Mutating an antibody Fv against a ParB/Sulfiredoxin domain-containing protein

The target is a ParB/Sulfiredoxin domain-containing protein from Pseudomonadota: MNSEVHRRPDAACLKVILLPPETLKPTEETVPARLREVSDSLLATGIWHTPILVERSSLVVMDGHHRHAFALAHGFARVPCLLLSYSDVRLESRHKDQLVTPAEVITRGLEGRLYPAKSTRHIAQPWAETTCSYSLEELRMT

The starting Fv, numbered sequentially along each chain: VH: QVQLKESGPGILQPSQTLSLTCSFSGFSSIYKLMGKSWIRQPSGKGLEWLAHIRYDDRKYYNPSLKSRLKISKDTSNNQVFLKITSVDTADTATYYCVQIAVNYWGQGTSVTVSS VL: DIVLTQSPGSLAVSLGQRATISCRASESVNFPLLKELHWYQQKPGQPPKLLIYRASNRASGIPDRFSGSGSRTDFTLTINPVEADDVATYYCQQTLKPPYTFGAGTKLEIK

Computed backbone of the complex, before any changes:
Amino acid sequence: MNSEVHRRPDAACLKVILLPPETLKPTEETVPARLREVSDSLLATGIWHTPILVERSSLVVMDGHHRHAFALAHGFARVPCLLLSYSDVRLESRHKDQLVTPAEVITRGLEGRLYPAKSTRHIAQPWAETTCSYSLEELRMT
Amino acid sequence: QVQLKESGPGILQPSQTLSLTCSFSGFSSIYKLMGKSWIRQPSGKGLEWLAHIRYDDRKYYNPSLKSRLKISKDTSNNQVFLKITSVDTADTATYYCVQIAVNYWGQGTSVTVSS
Amino acid sequence: DIVLTQSPGSLAVSLGQRATISCRASESVNFPLLKELHWYQQKPGQPPKLLIYRASNRASGIPDRFSGSGSRTDFTLTINPVEADDVATYYCQQTLKPPYTFGAGTKLEIK
């Protein structure tokens, strides 16, 4: 199932890797209108520029839930991911009454207890701000 | 209150086709898009992976049973199916449906192929 | 097919002691840096329960007396200290490539 997964070296350089979208664990519900906006944008350009931010040990999605859902809905074989630790992001709660910590995010992803949409904000540190340029056609191919 | 529930015939005779249904509910809508696996376990024996169907409808089968297995899905009704043709007593087992993304197993359904 | 060989087939361990269960794969399950080897616990009448995913990561709610280690072809599940509730059969599974095979299982008993 994960035959094409690559992990960046532990050196100071972060690299985008391609993962099957089924291996990623969502942590937050999507917004239908936003999913449509993201889908329309990707289909119009045909190029995937922003990797999904993924926690390296659990494979929970930190950021990119709508791109993840797009890939599943459209049958993509692979998605561009950046494997990070929580030292590479700043985690914020969008709601005062929700417990939002790295441990809780990971637990919810592992258990399938997603946060409501727009509950969390993961902001990449400068060294983790990475883009890519994959055609949608190549991301559909195995 | 997520649920993953297997259903099947309970008992059938050799040479018949075993038809299994996995129904799921209570999962977030994204999990409706994600693939499911079938795994079986004969009483007192180990686990045997049978098949997986991906979100993109690609299918993978245990090679030792491949000619007899057919997996399919109905995403709109939240169901995954497995058929095993030409059953014999060796197919007697508990059959599990598994949501791999969160490693959630159904309770299993017992199938006995009478001799 | 990737064959997983578990050893021992059964073991008896005194309460409070360490149990060590081995899983050897017929070919590497690293790809290339992710270890697609998982451990399950199964008690009679229940489906298997995930303990350790990708060699060394504890699943949600699993106490830290369960630990996993290993890489490529050689993997170990350690239970330390063993408690009465740990009486079960333990399975390894690989998910690197289909068929997603299981080991034959290791039955743990208290002596």
């Amino acid at each position: 199932m994960n035959s094409e997964v690559h992990r960046r070296p532990d050196a100071a350089c972060l690299k985008v890797i391609l993962l099957p979208p089924e291996t990623l664990k969502p942590t937050e519900e999507t917004v239908p209108a936003r999913l449509r906006e993201v889908s329309d944008s990707l289909l119009a350009t045909g190029i995937w520029h922003t990797p999904i931010l993924v926690e390296r040990s659990s494979l929970v999605v930190m950021d990119g839930h709508h791109r993840h859902a797009f890939a599943l809905a459209h049958g993509f074989a692979r998605v561009p991911c950046l494997l990070l630790s929580y030292s590479d992001v700043r985690l914020e709660s969008r709601h005062k009454d929700q417990l939002v910590t790295p441990a809780e995010v990971i637990t919810r992803g592992l258990e399938g207890r997603l946060y409501p949409a727009k509950s969390t904000r993961h902001i990449a540190q400068p060294w983790a701000e990475t883009t890519c340029s994959y055609s949608l056609e190549e991301l559909r191919m195995t | 209150q997520v649920q993953l529930k297997e259903s099947g015939p309970g008992i059938l005779q050799p040479s018949q086709t075993l038809s299994l249904t996995c129904s799921f509910s209570g999962f977030s809508s994204i999990y409706k898009l994600m693939g499911k696996s079938w795994i079986r376990q004969p009483s007192g024996k180990g686990l045997e992976w049978l098949a997986h169907i991906r979100y993109d409808d690609r299918k993978y089968y245990n090679p030792s049973l491949k000619s007899r297995l057919k997996i399919s899905k109905d995403t709109s009704n939240n169901q995954v199916f497995l058929k095993i043709t030409s059953v014999d007593t060796a197919d007697t087992a508990t059959y599990y449906c598994v949501q791999i993304a969160v490693n959630y197993w159904g309770q299993g359904t017992s199938v006995t192929v009478s001799s | 097919d990737i064959v997983l060989t578990q050893s021992p087939g059964s073991l008896a361990v005194s309460l409070g002691q360490r149990a060590t269960i081995s899983c050897r794969a017929s070919e590497s399950v690293n790809f290339p840096l992710l270890k697609e080897l998982h451990w399950y616990q199964q008690k009679p009448g229940q489906p298997p329960k995930l303990l350790i995913y990708r060699a060394s990561n504890r699943a949600s709610g699993i106490p830290d007396r369960f630990s996993g280690s290993g890489s490529r072809t050689d993997f170990t599940l350690t239970i330390n200290p063993v408690e009465a509730d740990d009486v079960a059969t333990y399975y390894c599974q690989q998910t690197l490539k289909p068929p997603y095979t299981f080991g034959a299982g290791t039955k743990l008993e208290i002596k």

All structures and binding effects described here are computed predictions, not laboratory measurements.

1. The first round makes light-chain L33K/E36T in CDR-L1, where neither original residue has a steady target contact. The result is a large predicted loss, and the starting Fv remains the parent sequence. The variant cannot be placed on the target with confidence, so its contacts offer no explanation.

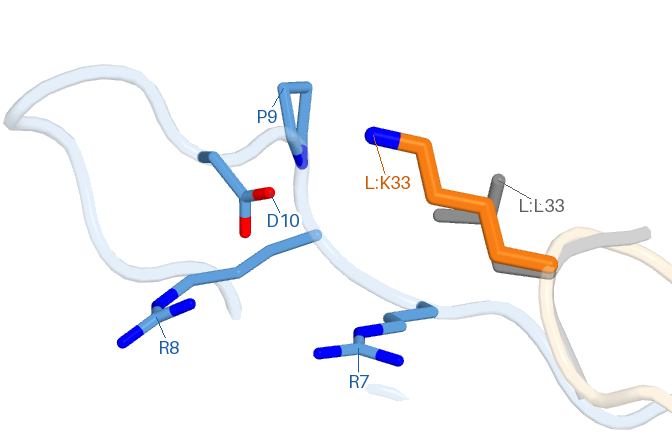
Light-chain L33K, overlaid on the earlier pose near target Arg7, Arg8, Pro9 and Asp10, with the old side chain gray, the new one orange and target residues blue. Each close-up shows one of several predicted models, with close polar atoms joined by dashes; a bond that most other predictions lack is treated as absent in the text.

2. Light-chain F31R/L33Y also replaces two CDR-L1 residues without lasting contacts. It is predicted to impair binding severely and is dropped. Light-chain Arg31 reaches target Pro20 and light-chain Tyr33 meets target Ile17, but the Fv shifts, breaking hydrogen bonds from heavy-chain Ser28 and Ala101 to target Glu29 and Lys25, respectively. Those losses probably outweigh the new contacts.

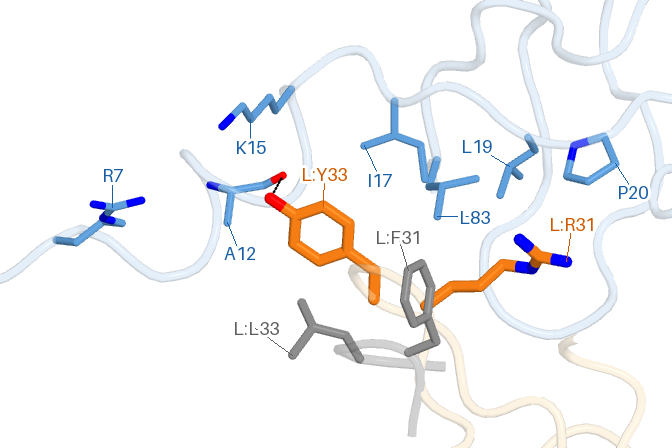
Light-chain F31R/L33Y, with target residues including Ile17, Leu19 and Pro20.

3. In heavy-chain S29A/V102I, the old CDR-H1 serine has no steady partner, while the CDR-H3 valine only grazes target residues Gly109 through Gly112. The pair is computed to be strongly favorable and becomes the parent sequence. The alanine makes no lasting contact either, but the isoleucine settles against target Leu110, Glu111 and Gly112. Its extra carbon may close a gap, although neither mutation is tested alone.

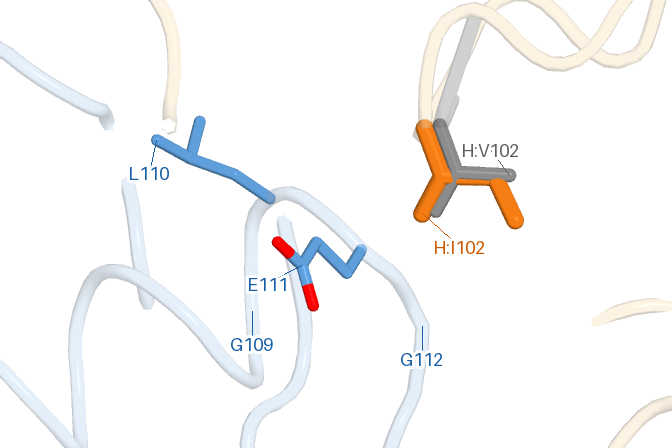
Heavy-chain V102I beside target Gly109, Leu110, Glu111 and Gly112.

4. Heavy-chain I102L alters that same isoleucine, and light-chain N57Y replaces a CDR-L2 residue that brushes target Ser57. Together they are predicted to destabilize the complex greatly, so neither is kept. The tyrosine rests against target Ser57, but the leucine retains only target Gly112. Heavy-chain Tyr31 loses target Gly112 and Leu114, and heavy-chain Ser28 loses its hydrogen bond. Leucine's different branching may fit poorly, though the tyrosine could share the blame.

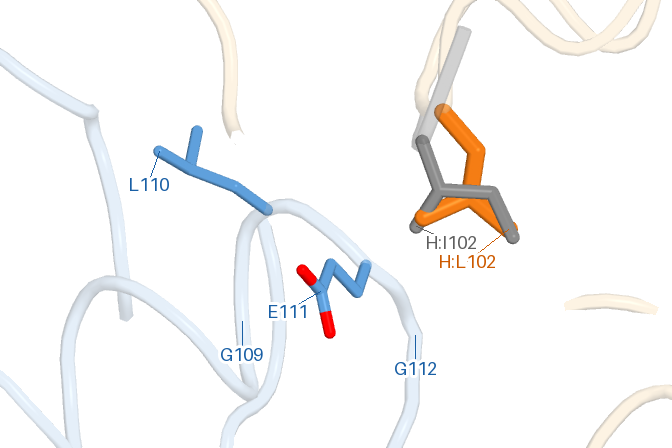
Heavy-chain I102L with the target stretch from Gly109 to Gly112.

5. Next comes heavy-chain L33M/A101L. The CDR-H1 leucine lies against target Leu72 and Ala73, and the CDR-H3 alanine's backbone hydrogen-bonds to target Lys25. A predicted loss leaves the parent sequence unchanged. Methionine keeps both helix contacts, while the new leucine touches target Glu22, Thr23 and Lys25 without the backbone bond. Heavy-chain Ser28 and Gly35 also lose hydrogen bonds, suggesting that extra bulk in CDR-H3 disturbs CDR-H1.

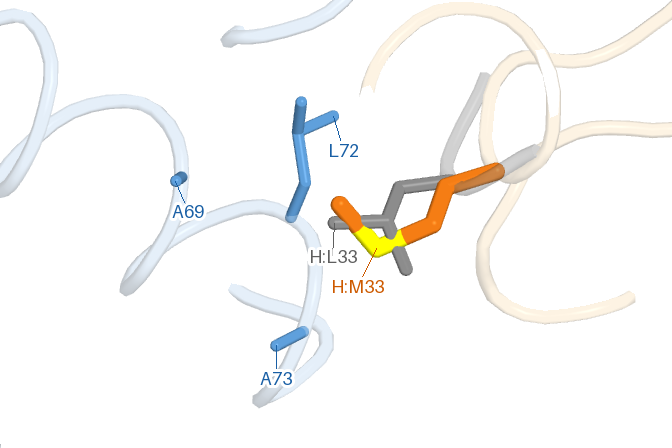
Heavy-chain L33M next to target Ala69, Leu72 and Ala73.

6. This round pairs heavy-chain D56A, at a CDR-H2 residue touching target Gly75, with light-chain F31Y, at a ring that now rests on target Leu19. The combination is predicted to improve binding and is carried forward. Tyrosine keeps that contact and adds a hydrogen bond to the target Leu18 backbone. Alanine only skims the surface, while heavy-chain Arg54 gains contacts with target Glu22 and Gly75. The added hydroxyl, the removed negative charge or both could be responsible.

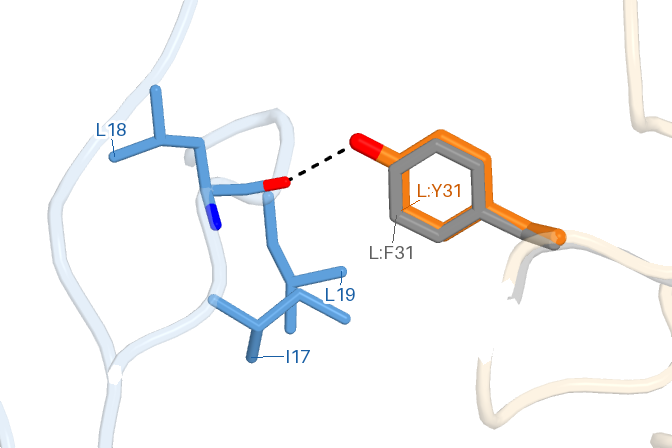
Light-chain F31Y alongside target Ile17, Leu18 and Leu19.

7. Heavy-chain Y55M replaces a contact with target Ala73. Its companion, light-chain R54L, removes a CDR-L2 arginine that leans on target Leu59 and hydrogen-bonds to the backbone of target Ser57 and Ser58. Predicted binding hardly moves, and the parent sequence stays. Leucine keeps only the Leu59 contact, methionine spans target Leu72 and Ala73, and light-chain Asn57 gains a bond to the target Ser57 backbone. These additions may offset the lost bonds.

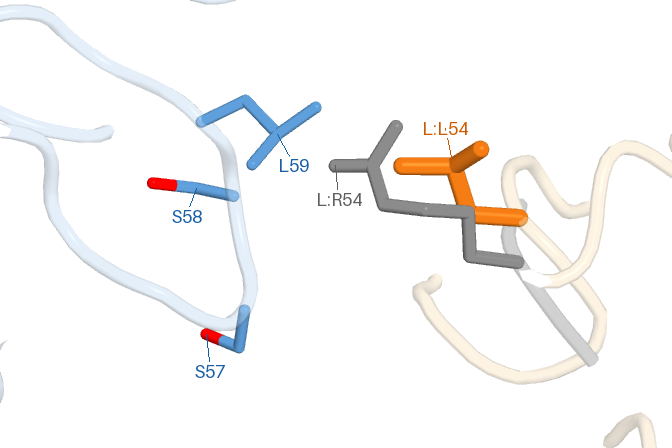
Light-chain R54L with target Ser57, Ser58 and Leu59.

8. Heavy-chain M34F/R58H changes a CDR-H1 methionine touching target Pro26 and Leu72, and a CDR-H2 arginine hydrogen-bonded to the backbone of target Gly75 and Arg140. This brings a predicted gain, and both mutations join the parent sequence. Phenylalanine keeps the methionine's partners and adds target Glu22 and His68, while histidine simply rests against target Gly75. Heavy-chain Ile100 also reaches target Glu22. The phenyl ring plausibly fills the space between target loop and helix more fully, though its effect is not isolated.

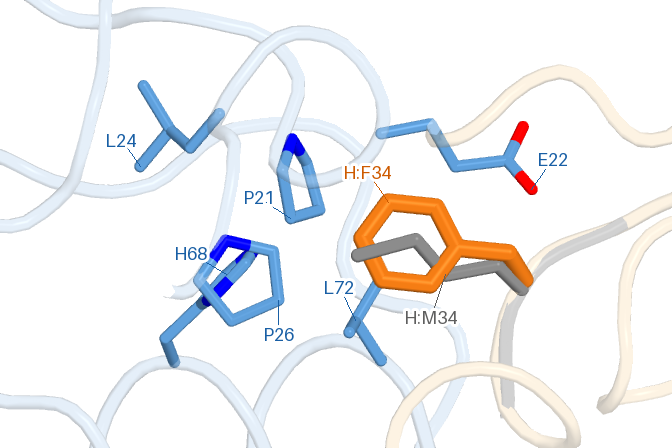
Heavy-chain M34F among target residues including Glu22, Pro26, His68 and Leu72.

9. Heavy-chain H58R/Y60F reverts the histidine lying on target Gly75 and changes a CDR-H2 tyrosine with no steady contact. The pair is computed to be roughly neutral and is not adopted. Arginine regains its bond to the target Gly75 backbone and phenylalanine stays unengaged, but heavy-chain Arg54 loses its salt bridge with target Glu22. One polar interaction seems to be traded for another.

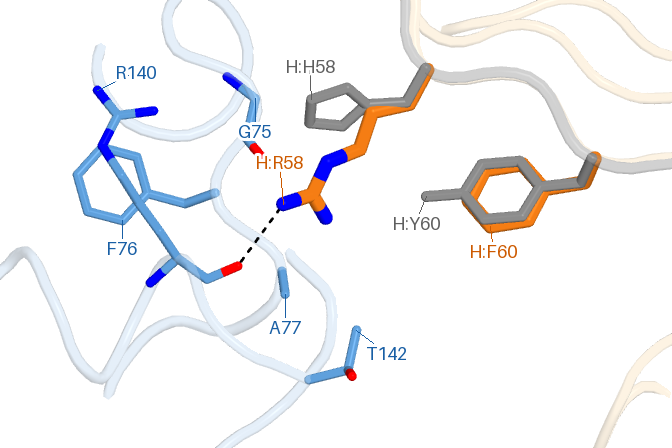
Heavy-chain H58R/Y60F near target Gly75, Phe76, Ala77, Arg140 and Thr142.

10. Heavy-chain F34Y adds a hydroxyl to the ring contacting target Glu22, Pro26, His68 and Leu72, while light-chain L33F replaces a leucine now touching target Ile17 and Leu83. No clear change in binding is predicted, so the parent sequence stands. Tyrosine preserves the ring's contacts and hydrogen-bonds to target His68 and the target Leu24 backbone; the new phenylalanine keeps only target Leu83. The bonds may merely repay the cost of taking a hydroxyl out of water.

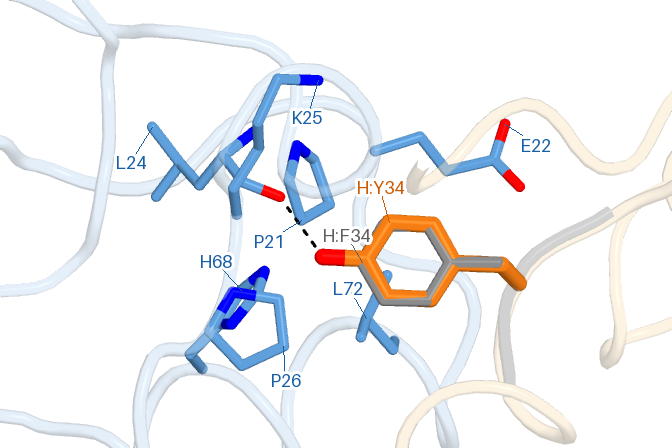
Heavy-chain F34Y with target residues including Leu24, Pro26, His68 and Leu72.

11. Light-chain N30D/P32E puts acids at two CDR-L1 positions lacking stable contacts. The computed effect is negligible, and neither is retained. Glutamate forms a salt bridge with target Lys15 and touches target Ile17, while aspartate finds no partner. A salt bridge at an interface's edge often adds little because water competes for both charges, which may apply here.

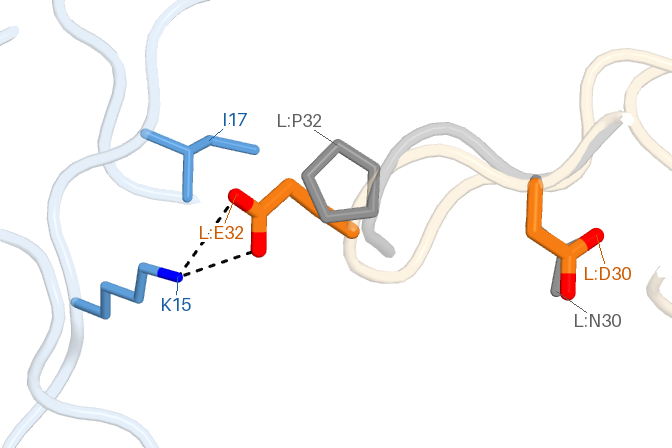
Light-chain N30D/P32E beside target Lys15 and Ile17.

12. Light-chain L34W/R54K exchanges a CDR-L1 leucine touching target Leu19 and Leu59, along with the arginine bonded to the backbone of target Ser57 and Ser58. Predicted binding stays level with the parent sequence, which is kept. Tryptophan additionally covers target Ile17 and Leu83, but lysine makes only glancing contacts, and heavy-chain Ala101 loses its bond to target Lys25. Broader hydrophobic coverage probably balances the missing hydrogen bonds.

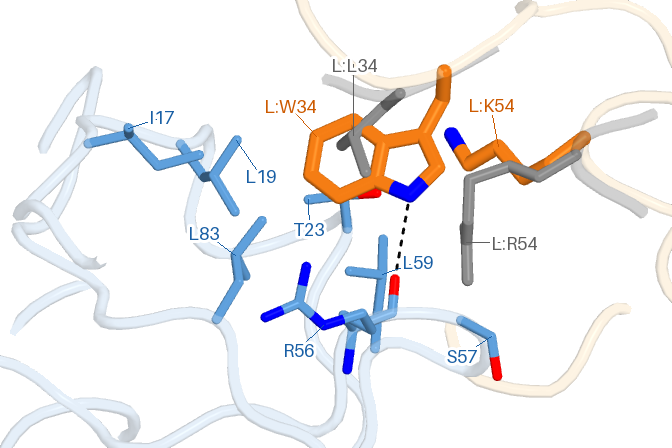
Light-chain L34W/R54K with target residues including Ile17, Leu19, Ser57, Leu59 and Leu83.

13. Heavy-chain F34R/H58N replaces the ring seated among target Glu22, Pro26, His68 and Leu72, plus the histidine on target Gly75. The variant is computed to be unfavorable and is discarded. Arginine hydrogen-bonds to the backbone of target Glu22 and Leu24 but gives up the ring's other partners, and asparagine scarcely reaches target Gly75. Heavy-chain Ser28 and Ala101 lose their hydrogen bonds too. A flexible, charged side chain likely suits this partly hydrophobic site poorly.

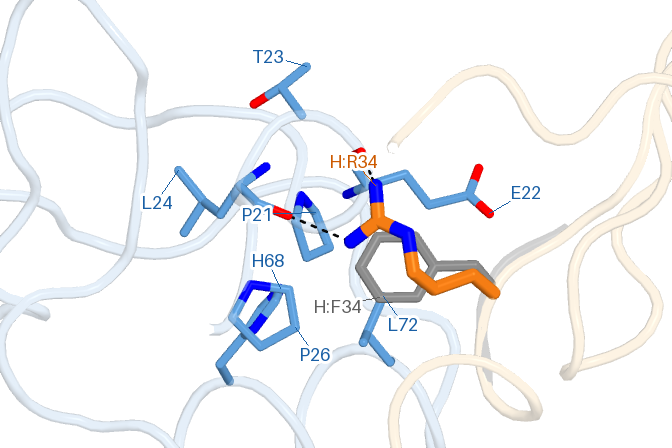
Heavy-chain F34R amid target residues including Glu22, Leu24, Pro26 and Leu72.

14. In heavy-chain A29M/Y31D, the outgoing CDR-H1 alanine grazes target Glu29, and the tyrosine lies against target Pro26, Gly112 and Leu114. A large predicted loss follows, and the parent sequence is retained. Neither new residue holds a contact, the Fv shifts, and heavy-chain Ser28 loses its bond to target Glu29. Replacing a ring that bridges two target loops with a short acid is the likely cause, though methionine may contribute.

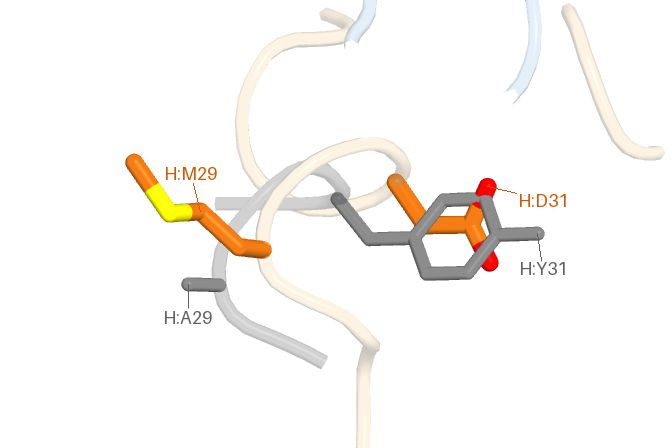
Heavy-chain A29M/Y31D, with the old binder overlaid on the new pose and no target residue near enough to draw.

15. Heavy-chain L33I/H58S changes the leucine now contacting target Ala69, Leu72 and Ala73, and the histidine against target Gly75. The pair is predicted to leave binding about the same and is not taken up. Isoleucine preserves the helix contacts, serine has no steady partner, and heavy-chain Arg54 gains a bond to the target Gly75 backbone. The histidine's contact therefore appears replaceable.

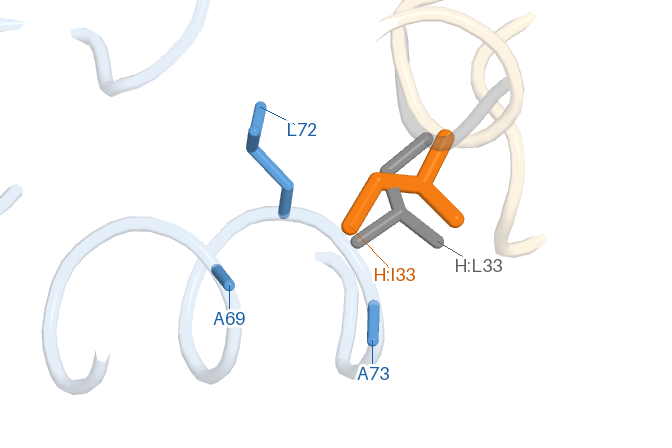
Heavy-chain L33I beside target Ala69, Leu72 and Ala73.

The best design overall comes from round 8 and carries heavy-chain S29A/M34F/D56A/R58H/V102I with light-chain F31Y. It shows a large predicted gain over the start, and its interface is modelled with confidence.

Its sequence is: VH: QVQLKESGPGILQPSQTLSLTCSFSGFSAIYKLFGKSWIRQPSGKGLEWLAHIRYADHKYYNPSLKSRLKISKDTSNNQVFLKITSVDTADTATYYCVQIAINYWGQGTSVTVSS VL: DIVLTQSPGSLAVSLGQRATISCRASESVNYPLLKELHWYQQKPGQPPKLLIYRASNRASGIPDRFSGSGSRTDFTLTINPVEADDVATYYCQQTLKPPYTFGAGTKLEIK

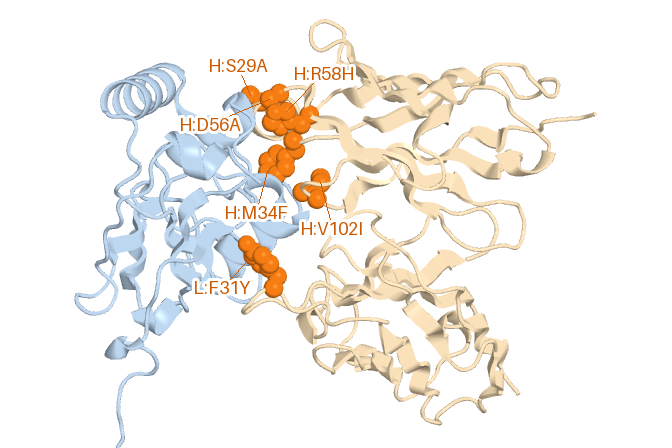
The whole final complex, with the target pale blue, the binder pale orange and side chains that differ from the start as orange spheres.

Against this target, the predictions favor a hydrophobic CDR-H1 covering target Pro26 and the helix around target Leu72. Heavy-chain Ile30 and Leu33 supply aliphatic contacts, heavy-chain Tyr31 bridges to target Gly112 and Leu114, and heavy-chain position 34 suits phenylalanine or tyrosine. In CDR-H3, they favor a small heavy-chain Ala101 beside a beta-branched Ile102. Polar contacts surround this core: heavy-chain Gly35, His52 and Arg54 engage target Glu22, and heavy-chain Ser28 bonds to target Glu29, a bond missing from every unfavorable variant that could be confidently placed.

On the light chain, the favored arrangement has Tyr31 bonded to the target Leu18 backbone and hydrophobic residues at positions 33 and 34 covering target Ile17, Leu19, Leu59 and Leu83. Light-chain Tyr53 and Ser60, never varied, contact target Leu110 and Glu111, respectively. Heavy-chain position 58 and light-chain position 54 appear more tolerant of change.

Because all mutations come in pairs, these preferences remain inferences. The predictions argue against charged residues at heavy-chain positions 31 and 34 or light-chain positions 31 and 33, against leucine at heavy-chain positions 101 and 102, and against new peripheral contacts that displace the heavy chain.